The site on this acyl carrier protein from Actinomycetes posed a mixed chemical problem. Its helices and loops set phenylalanines among glutamates and aspartates, so an antibody Fv had to cover hydrophobic rings without leaving the neighbouring carboxylates short of polar partners.

Target sequence: MSTDVATAAETVRRIWTEVLGDAPGNGAGATFFESGGESITATRLVIRIEEELGAEIEVGDIFEEDPTLESLVRLVGARSGGSEVTP

Starting Fv: VH: EVQLVQSGAEVKKPGESLKISCKGSGYEDDNARMGWVRQMPGKGLEWMGVIRIESQFPRYSPSFQGQVTISADKSISTAYLQWSSLKASDTAMYYCARRNTPTTDSEARFYMDVWGKGTTVTVSS VL: QSVLTQPPSASGTPGQRVTISCSGSSSNIGYLSVYWYQQLPGTAPKLFIYRNNKRPSGVPDRFSGSKSGTSASLAISGLRSEDEADYYCAAIDLSLQGPVFGTGTKVTVL

A model of the two together, with the target as the first chain:
Amino acid sequence: MSTDVATAAETVRRIWTEVLGDAPGNGAGATFFESGGESITATRLVIRIEEELGAEIEVGDIFEEDPTLESLVRLVGARSGGSEVTP
Amino acid sequence: EVQLVQSGAEVKKPGESLKISCKGSGYEDDNARMGWVRQMPGKGLEWMGVIRIESQFPRYSPSFQGQVTISADKSISTAYLQWSSLKASDTAMYYCARRNTPTTDSEARFYMDVWGKGTTVTVSS
Amino acid sequence: QSVLTQPPSASGTPGQRVTISCSGSSSNIGYLSVYWYQQLPGTAPKLFIYRNNKRPSGVPDRFSGSKSGTSASLAISGLRSEDEADYYCAAIDLSLQGPVFGTGTKVTVL
């Protein structure tokens, strides 16, 4: 099973934007809560990520981590079934 | 070793303004978050809100939204808690707190594992 | 506002086991991790348990945490006089989008 890291990152970025609406306030560094996230959007984020990338992310991972988009991309990469990550 | 240094005790009258501070040292990153917690005399702990130092973006508990202002100065790693008009019911201990470091395991921790010593605010006529 | 409910007090003699309950809801403990803080008189709270049952470095292993459903428990085995303090549970609450603390339990060593 192959994973395209650039495509996975692009997919997570798209899902983030679609679920949370606006771009982060001070650029790409805004966190989930800073972007207006809450329980419904966390649930949508988790469902979309599993459907499109097969990564097992839970709502708890989102709420307890309050990730930035960048840190969510890293978490998704780690949870994509243990696939190797190539540079 | 993250350390939090809070400003000194305050004695104020109702209607006065106040700004108290919490300065972090020892470790800095772009995800540093500073939370504020109130403890009224003889009462428990209440989360007031949090600010991410780098973005200077505050979030408030609904109970404190509009009652206080949380702000930061990232150039000196300092967060602030501010009242425009103090009330006697603002008499309390105010703690700042944050998570330790953004390592793999510590990032999974709740962000309040390092606490300042607190600032006592007394508001009386 | 959401609050986690704890008994106001608990007591024991040295060497005994004391447990402290923390009752929450599906919007916090039922779905998210539980944390416990010890507050010695006149001092700031100190994190004793994180993510339900883990201890930071320096916290004795006689402190243990557990969670079942929407409730959590802190156990102190081998009770010692230095354990006399206030103990607070905490969790992230989905509707607050932030932490909620328990009402607090004063532990007395007899």

All structures and outcomes here were computed, and none was tested experimentally. Numbering is sequential along each chain rather than by an antibody scheme. Binder residues are marked VH or VL, and unmarked residues are the target's.

## Mutant 1

VH p.Arg33Tyr + VH p.Arg52Asp + VL p.Arg51Pro replaced three arginines. The first formed a salt bridge with Asp66, the second bridged to Glu34 and touched Gly29 and Thr31, and the third grazed Glu64. The mutant underperformed the start in silico and was dropped. It could not be placed reliably, perhaps because it had lost so much positive charge opposite an acidic surface.

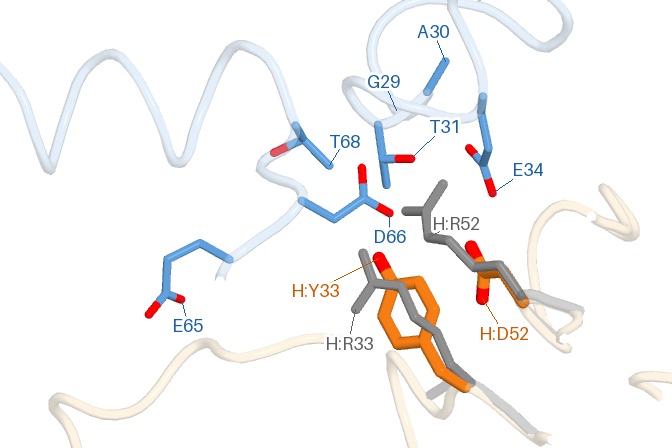
VH p.Arg33Tyr + VH p.Arg52Asp overlaid on the earlier pose near Glu34 and Asp66, with old side chains gray, new ones orange and target residues blue. Here and below, any dashes link polar atoms that lie close in one sampled model; the discussion ignores those that don't recur across predictions.

## Mutant 2

VH p.Glu107Gly + VL p.Tyr31Ala trimmed a glutamate with no lasting contact and a tyrosine resting on Val59. The pair was predicted to weaken binding, so the start stayed. No dependable pose emerged, and either lost packing or a looser CDR-H3 could have been responsible.

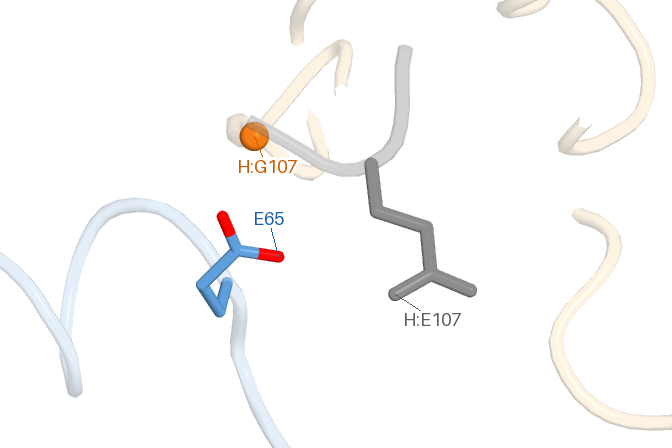
VH p.Glu107Gly beside target Glu65.

## Mutant 3

VL p.Gln97Phe changed a CDR-L3 glutamine lying against Phe33 and Glu38. It was predicted to impair binding and was discarded. The pose became uncertain, possibly because a bulky nonpolar ring suited this partly polar spot poorly.

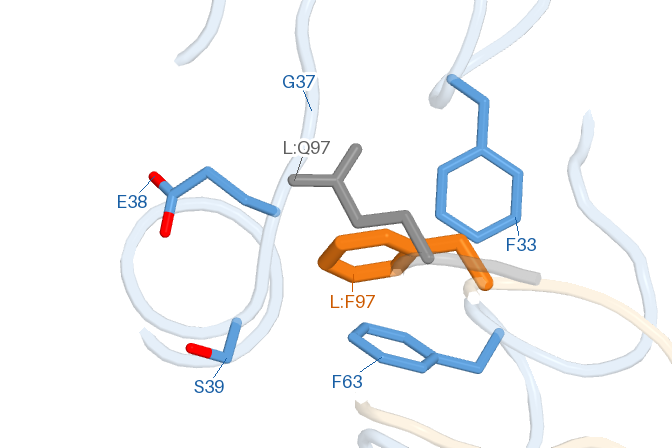
VL p.Gln97Phe with target Phe33, Glu38 and Ser39.

## Mutant 4

VL p.Ile92Met altered a CDR-L3 residue packed against Phe63. Predicted to strengthen binding, this mutant became the running best. Methionine kept Phe63 and also reached Glu64, probably because its unbranched chain extended farther.

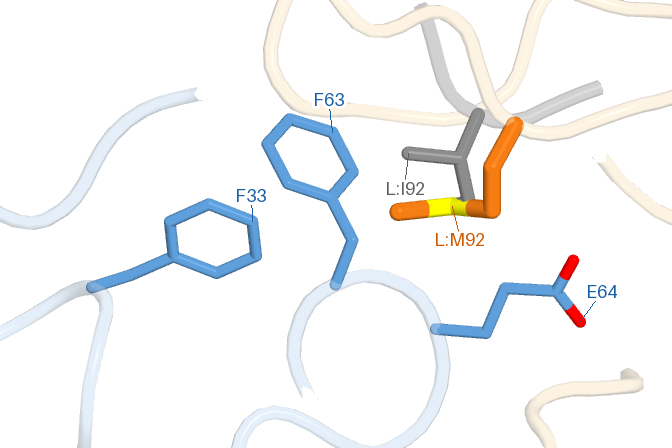
VL p.Ile92Met near target Phe63 and Glu64.

## Mutant 5

VH p.Ala108Ser added a hydroxyl to a CDR-H3 alanine that skimmed Asp61 and Glu65. Predicted binding hardly changed, and alanine stayed. Serine only brushed Glu65, apparently finding no useful partner.

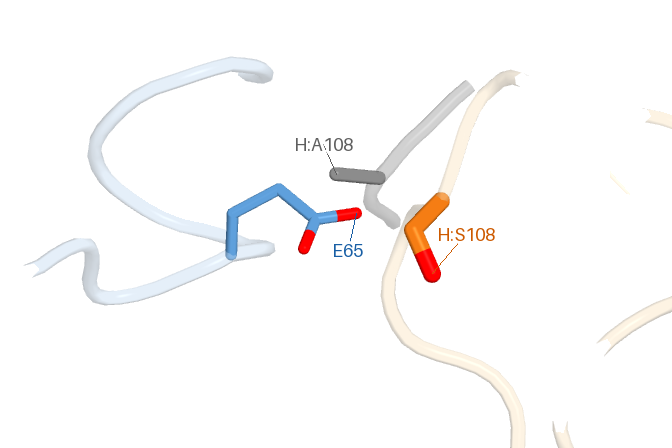
VH p.Ala108Ser next to target Glu65.

## Mutant 6

VH p.Arg33Tyr + VH p.Glu107Leu replaced the unengaged CDR-H3 glutamate and the CDR-H1 arginine, which paired with Asp66 and hydrogen-bonded to the Glu65 and Asp66 backbones. The combination outperformed the running best in silico and replaced it.

Tyrosine hydrogen-bonded to Asp66 and packed against it, while leucine grazed Glu65. VL Leu94 and VL Gln97 gained hydrogen bonds to Ser39, although VL Tyr35 lost one to Glu64. Tyrosine's fit or reduced repulsion between acids may have helped, but neither substitution was tested alone.

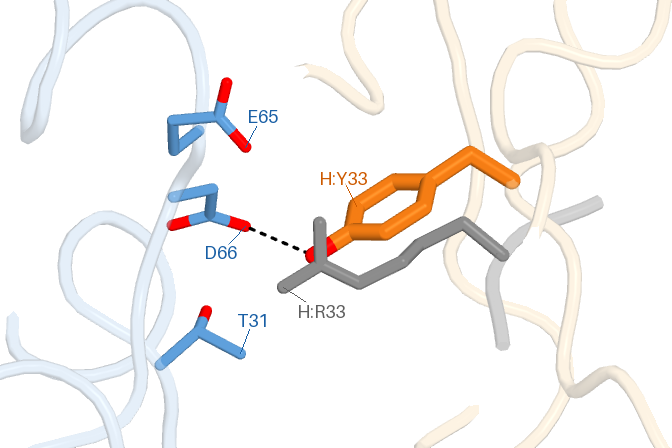
VH p.Arg33Tyr with target Thr31, Glu65 and Asp66.

## Mutant 7

VH p.Phe110Tyr extended a CDR-H3 ring in light contact with Phe63 and Glu64. It was predicted to destabilize the complex and was not kept. Tyrosine made only glancing contacts and both Ser39 hydrogen bonds vanished, suggesting that the hydroxyl disturbed the neighbouring fit.

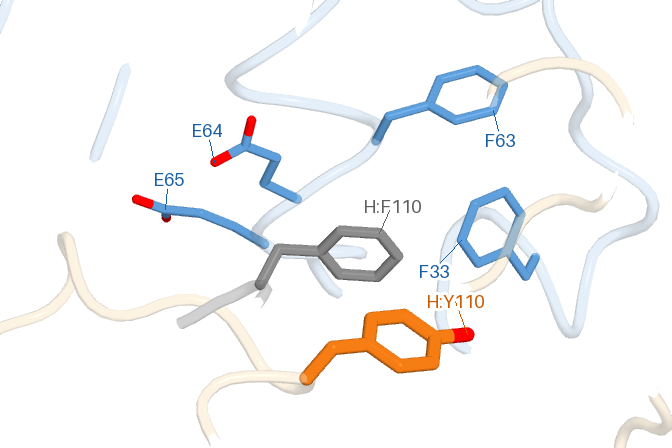
VH p.Phe110Tyr among target Phe33, Phe63 and Glu64.

## Mutant 8

VH p.Phe57Leu removed a CDR-H2 ring covering Phe33 and Glu34. The mutant underperformed in silico, so phenylalanine stayed. Leucine held only Glu34 and, despite gains elsewhere, VL Met92 lost Phe63. The broader aromatic side chain was probably needed to reach Phe33.

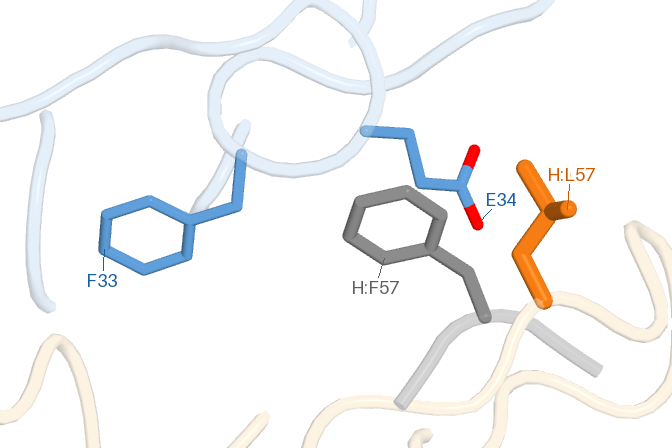
VH p.Phe57Leu beside target Phe33 and Glu34.

## Mutant 9

VH p.Arg52Glu + VH p.Arg109Ile + VL p.Gly98Ser changed the salt-bridge partner of Glu34, an arginine skimming Glu65 and Asp66, and a glycine grazing Phe63. The set was predicted to impair binding severely and was rejected. No reliable pose remained. Repulsion from Glu34 was a plausible cause, though inseparable from the other changes.

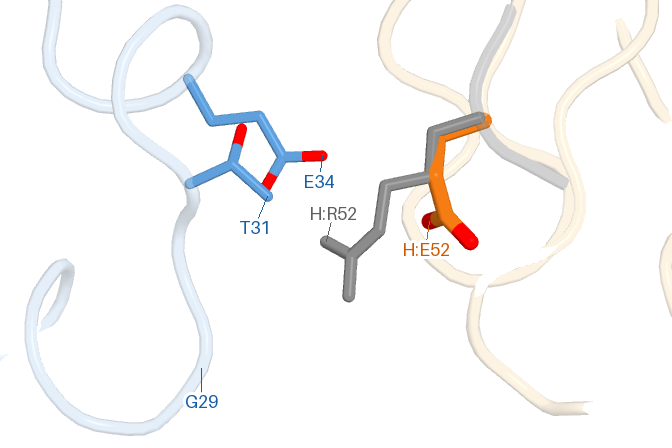
VH p.Arg52Glu overlaid on the earlier pose near target Gly29, Thr31 and Glu34.

## Mutant 10

VH p.Tyr33His shrank the ring that packed against and hydrogen-bonded to Asp66. This was predicted to weaken binding, and tyrosine was retained. Histidine preserved the hydrogen bond but not the packing, and the VL bonds to Ser39 disappeared. Tyrosine thus seemed to offer shape as well as polarity.

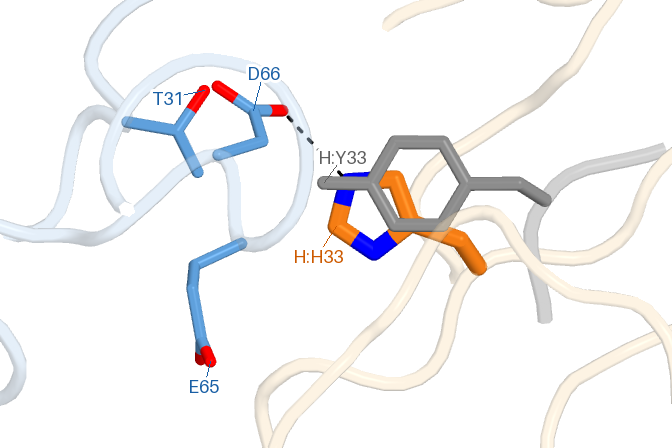
VH p.Tyr33His near target Glu65 and Asp66.

## Mutant 11

VL p.Tyr31Arg replaced a CDR-L1 tyrosine that by then only brushed Val59. It was predicted to improve binding and was carried forward. Arginine touched Val59 just as lightly, and VL Gln97 gained packing against Ser39. These contacts explained little, though longer-range attraction to the acidic target may have contributed.

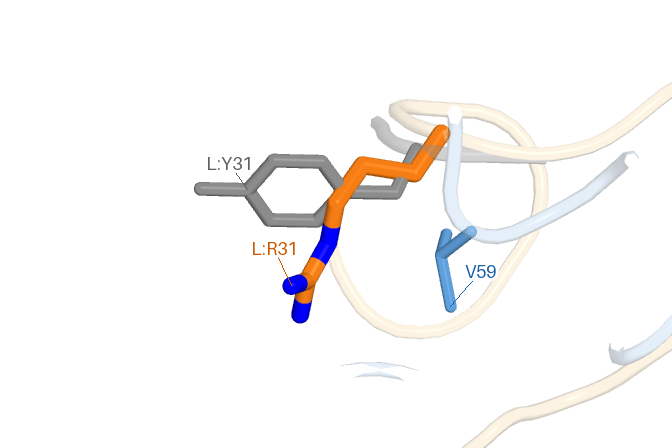
VL p.Tyr31Arg beside target Val59.

## Mutant 12

VH p.Arg52Gln neutralized the CDR-H2 arginine that engaged Glu34, Thr31 and the Gly29 backbone. In silico it underperformed by a wide margin and was dropped. Glutamine managed only a hydrogen bond to Glu34. As the acidic replacements had hinted, both charge and reach appeared to matter here.

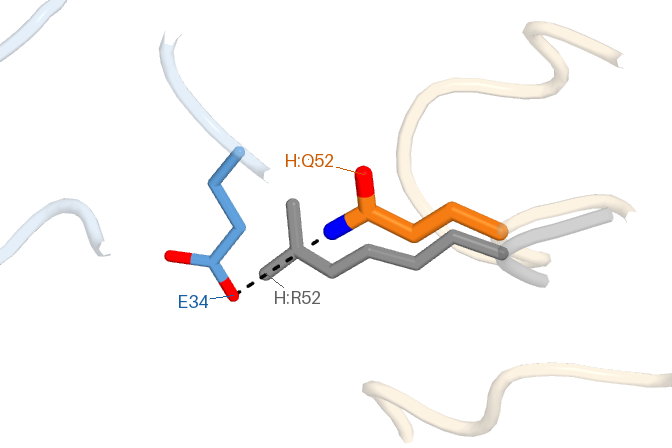
VH p.Arg52Gln near target Glu34, with the old binder overlaid on the new pose.

## Mutant 13

In VH p.Thr104Gly + VH p.Arg109Lys + VL p.Pro99Leu, only the outgoing arginine had a steady contact, against Glu65. The trio was predicted to stabilize the complex and became the running best.

Lysine kept that packing, hydrogen-bonded to the Glu65 backbone and formed a backbone-to-backbone bond with Glu64. VH Phe110 settled against Glu64 and Asp66, and VL Gln97 bonded to Glu38. The glycine and leucine had no lasting contacts but might have reshaped their loops, so credit could not be assigned.

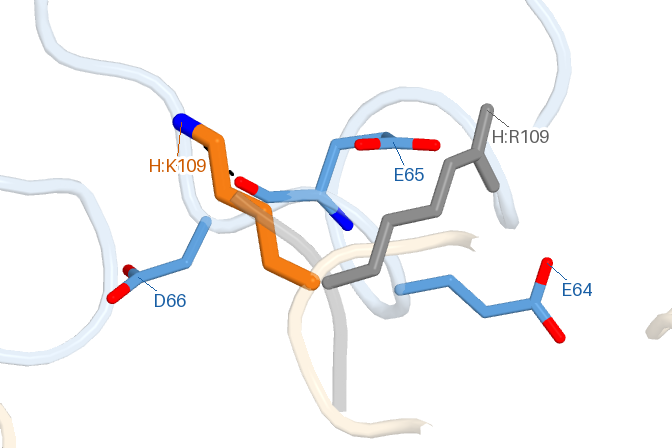
VH p.Arg109Lys with target Glu64, Glu65 and Asp66.

## Mutant 14

VL p.Met92Tyr + VL p.Gln97Met exchanged the methionine on Phe63 and Glu64 and the glutamine hydrogen-bonded to Glu38 and Ser39. The pair was predicted to weaken binding greatly and was discarded. The pose shifted, with tyrosine keeping both partners but the new methionine resting on Phe33 instead. Lost hydrogen bonds or added bulk could have been the cause.

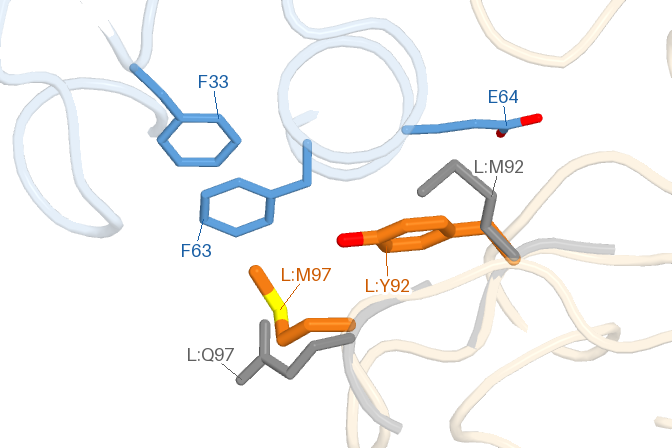
VL p.Met92Tyr + VL p.Gln97Met near target Phe33, Phe63 and Glu64, with the old binder overlaid on the new pose.

## Mutant 15

VL p.Arg51Asn + VL p.Asp93Val + VL p.Gln97Leu replaced an arginine now salt-bridged to Glu65, an aspartate grazing Phe63, and the glutamine bonded to Glu38 and Ser39. Predicted to destabilize the complex markedly, the set was rejected. Asparagine had no steady contact and leucine lay against Phe33. Losing polar partners at two places probably contributed.

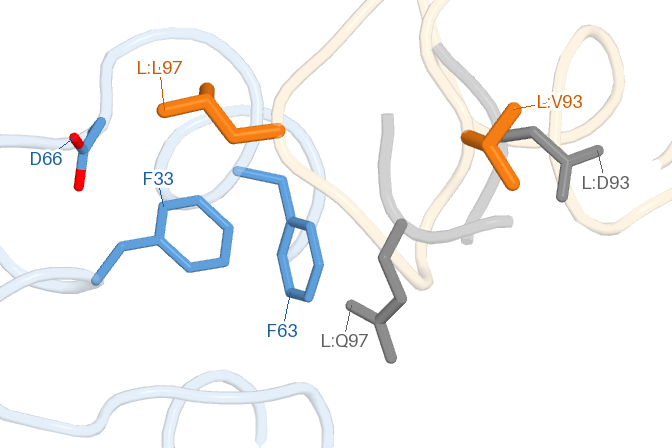
VL p.Asp93Val + VL p.Gln97Leu near target Phe33 and Phe63, with the old binder overlaid on the new pose.

## Mutant 16

VH p.Tyr111Val removed a CDR-H3 tyrosine hydrogen-bonded to Glu64. Predicted binding was about the same, and the running best stood. Valine made no lasting contact, and VH Ala108 lost its packing against Glu64. The hydrogen bond seemed dispensable, perhaps because Glu64 had other partners, including VL Ser33.

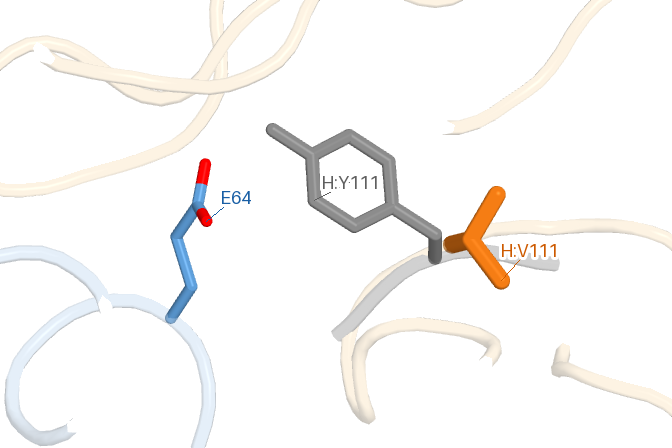
VH p.Tyr111Val beside target Glu64.

## What the predictions favored

Mutant 13 was the overall best and far outperformed the start in silico, with a confidently modelled interface. It carried VH p.Arg33Tyr + VH p.Thr104Gly + VH p.Glu107Leu + VH p.Arg109Lys + VL p.Tyr31Arg + VL p.Ile92Met + VL p.Pro99Leu.

Final Fv: VH: EVQLVQSGAEVKKPGESLKISCKGSGYEDDNAYMGWVRQMPGKGLEWMGVIRIESQFPRYSPSFQGQVTISADKSISTAYLQWSSLKASDTAMYYCARRNTPTGDSLAKFYMDVWGKGTTVTVSS VL: QSVLTQPPSASGTPGQRVTISCSGSSSNIGRLSVYWYQQLPGTAPKLFIYRNNKRPSGVPDRFSGSKSGTSASLAISGLRSEDEADYYCAAMDLSLQGLVFGTGTKVTVL

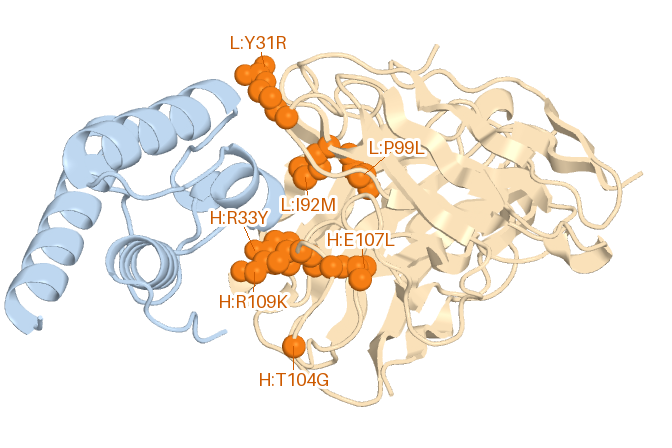
The final complex, with the target pale blue, the binder pale orange and side chains that differ from the start as orange spheres.

For the polar parts of the site, the predictions favored arginine at VH 52 against Glu34, tyrosine at VH 33 against Asp66, and glutamine at VL 97 against Glu38 and Ser39. Arginine was preferred at the peripheral VL 31, while lysine at VH 109, along the Glu64 and Glu65 backbone, was supported only in combination. For the target's rings, they favored phenylalanine at VH 57 on Phe33 and flexible methionine at VL 92 on Phe63.

VH 108 and VH 111 tolerated the substitutions tried. The predictions argued against neutralizing or reversing the charge at VH 52, shrinking the rings at VH 33 or VH 57, adding a hydroxyl at VH 110, and making VL 97 hydrophobic.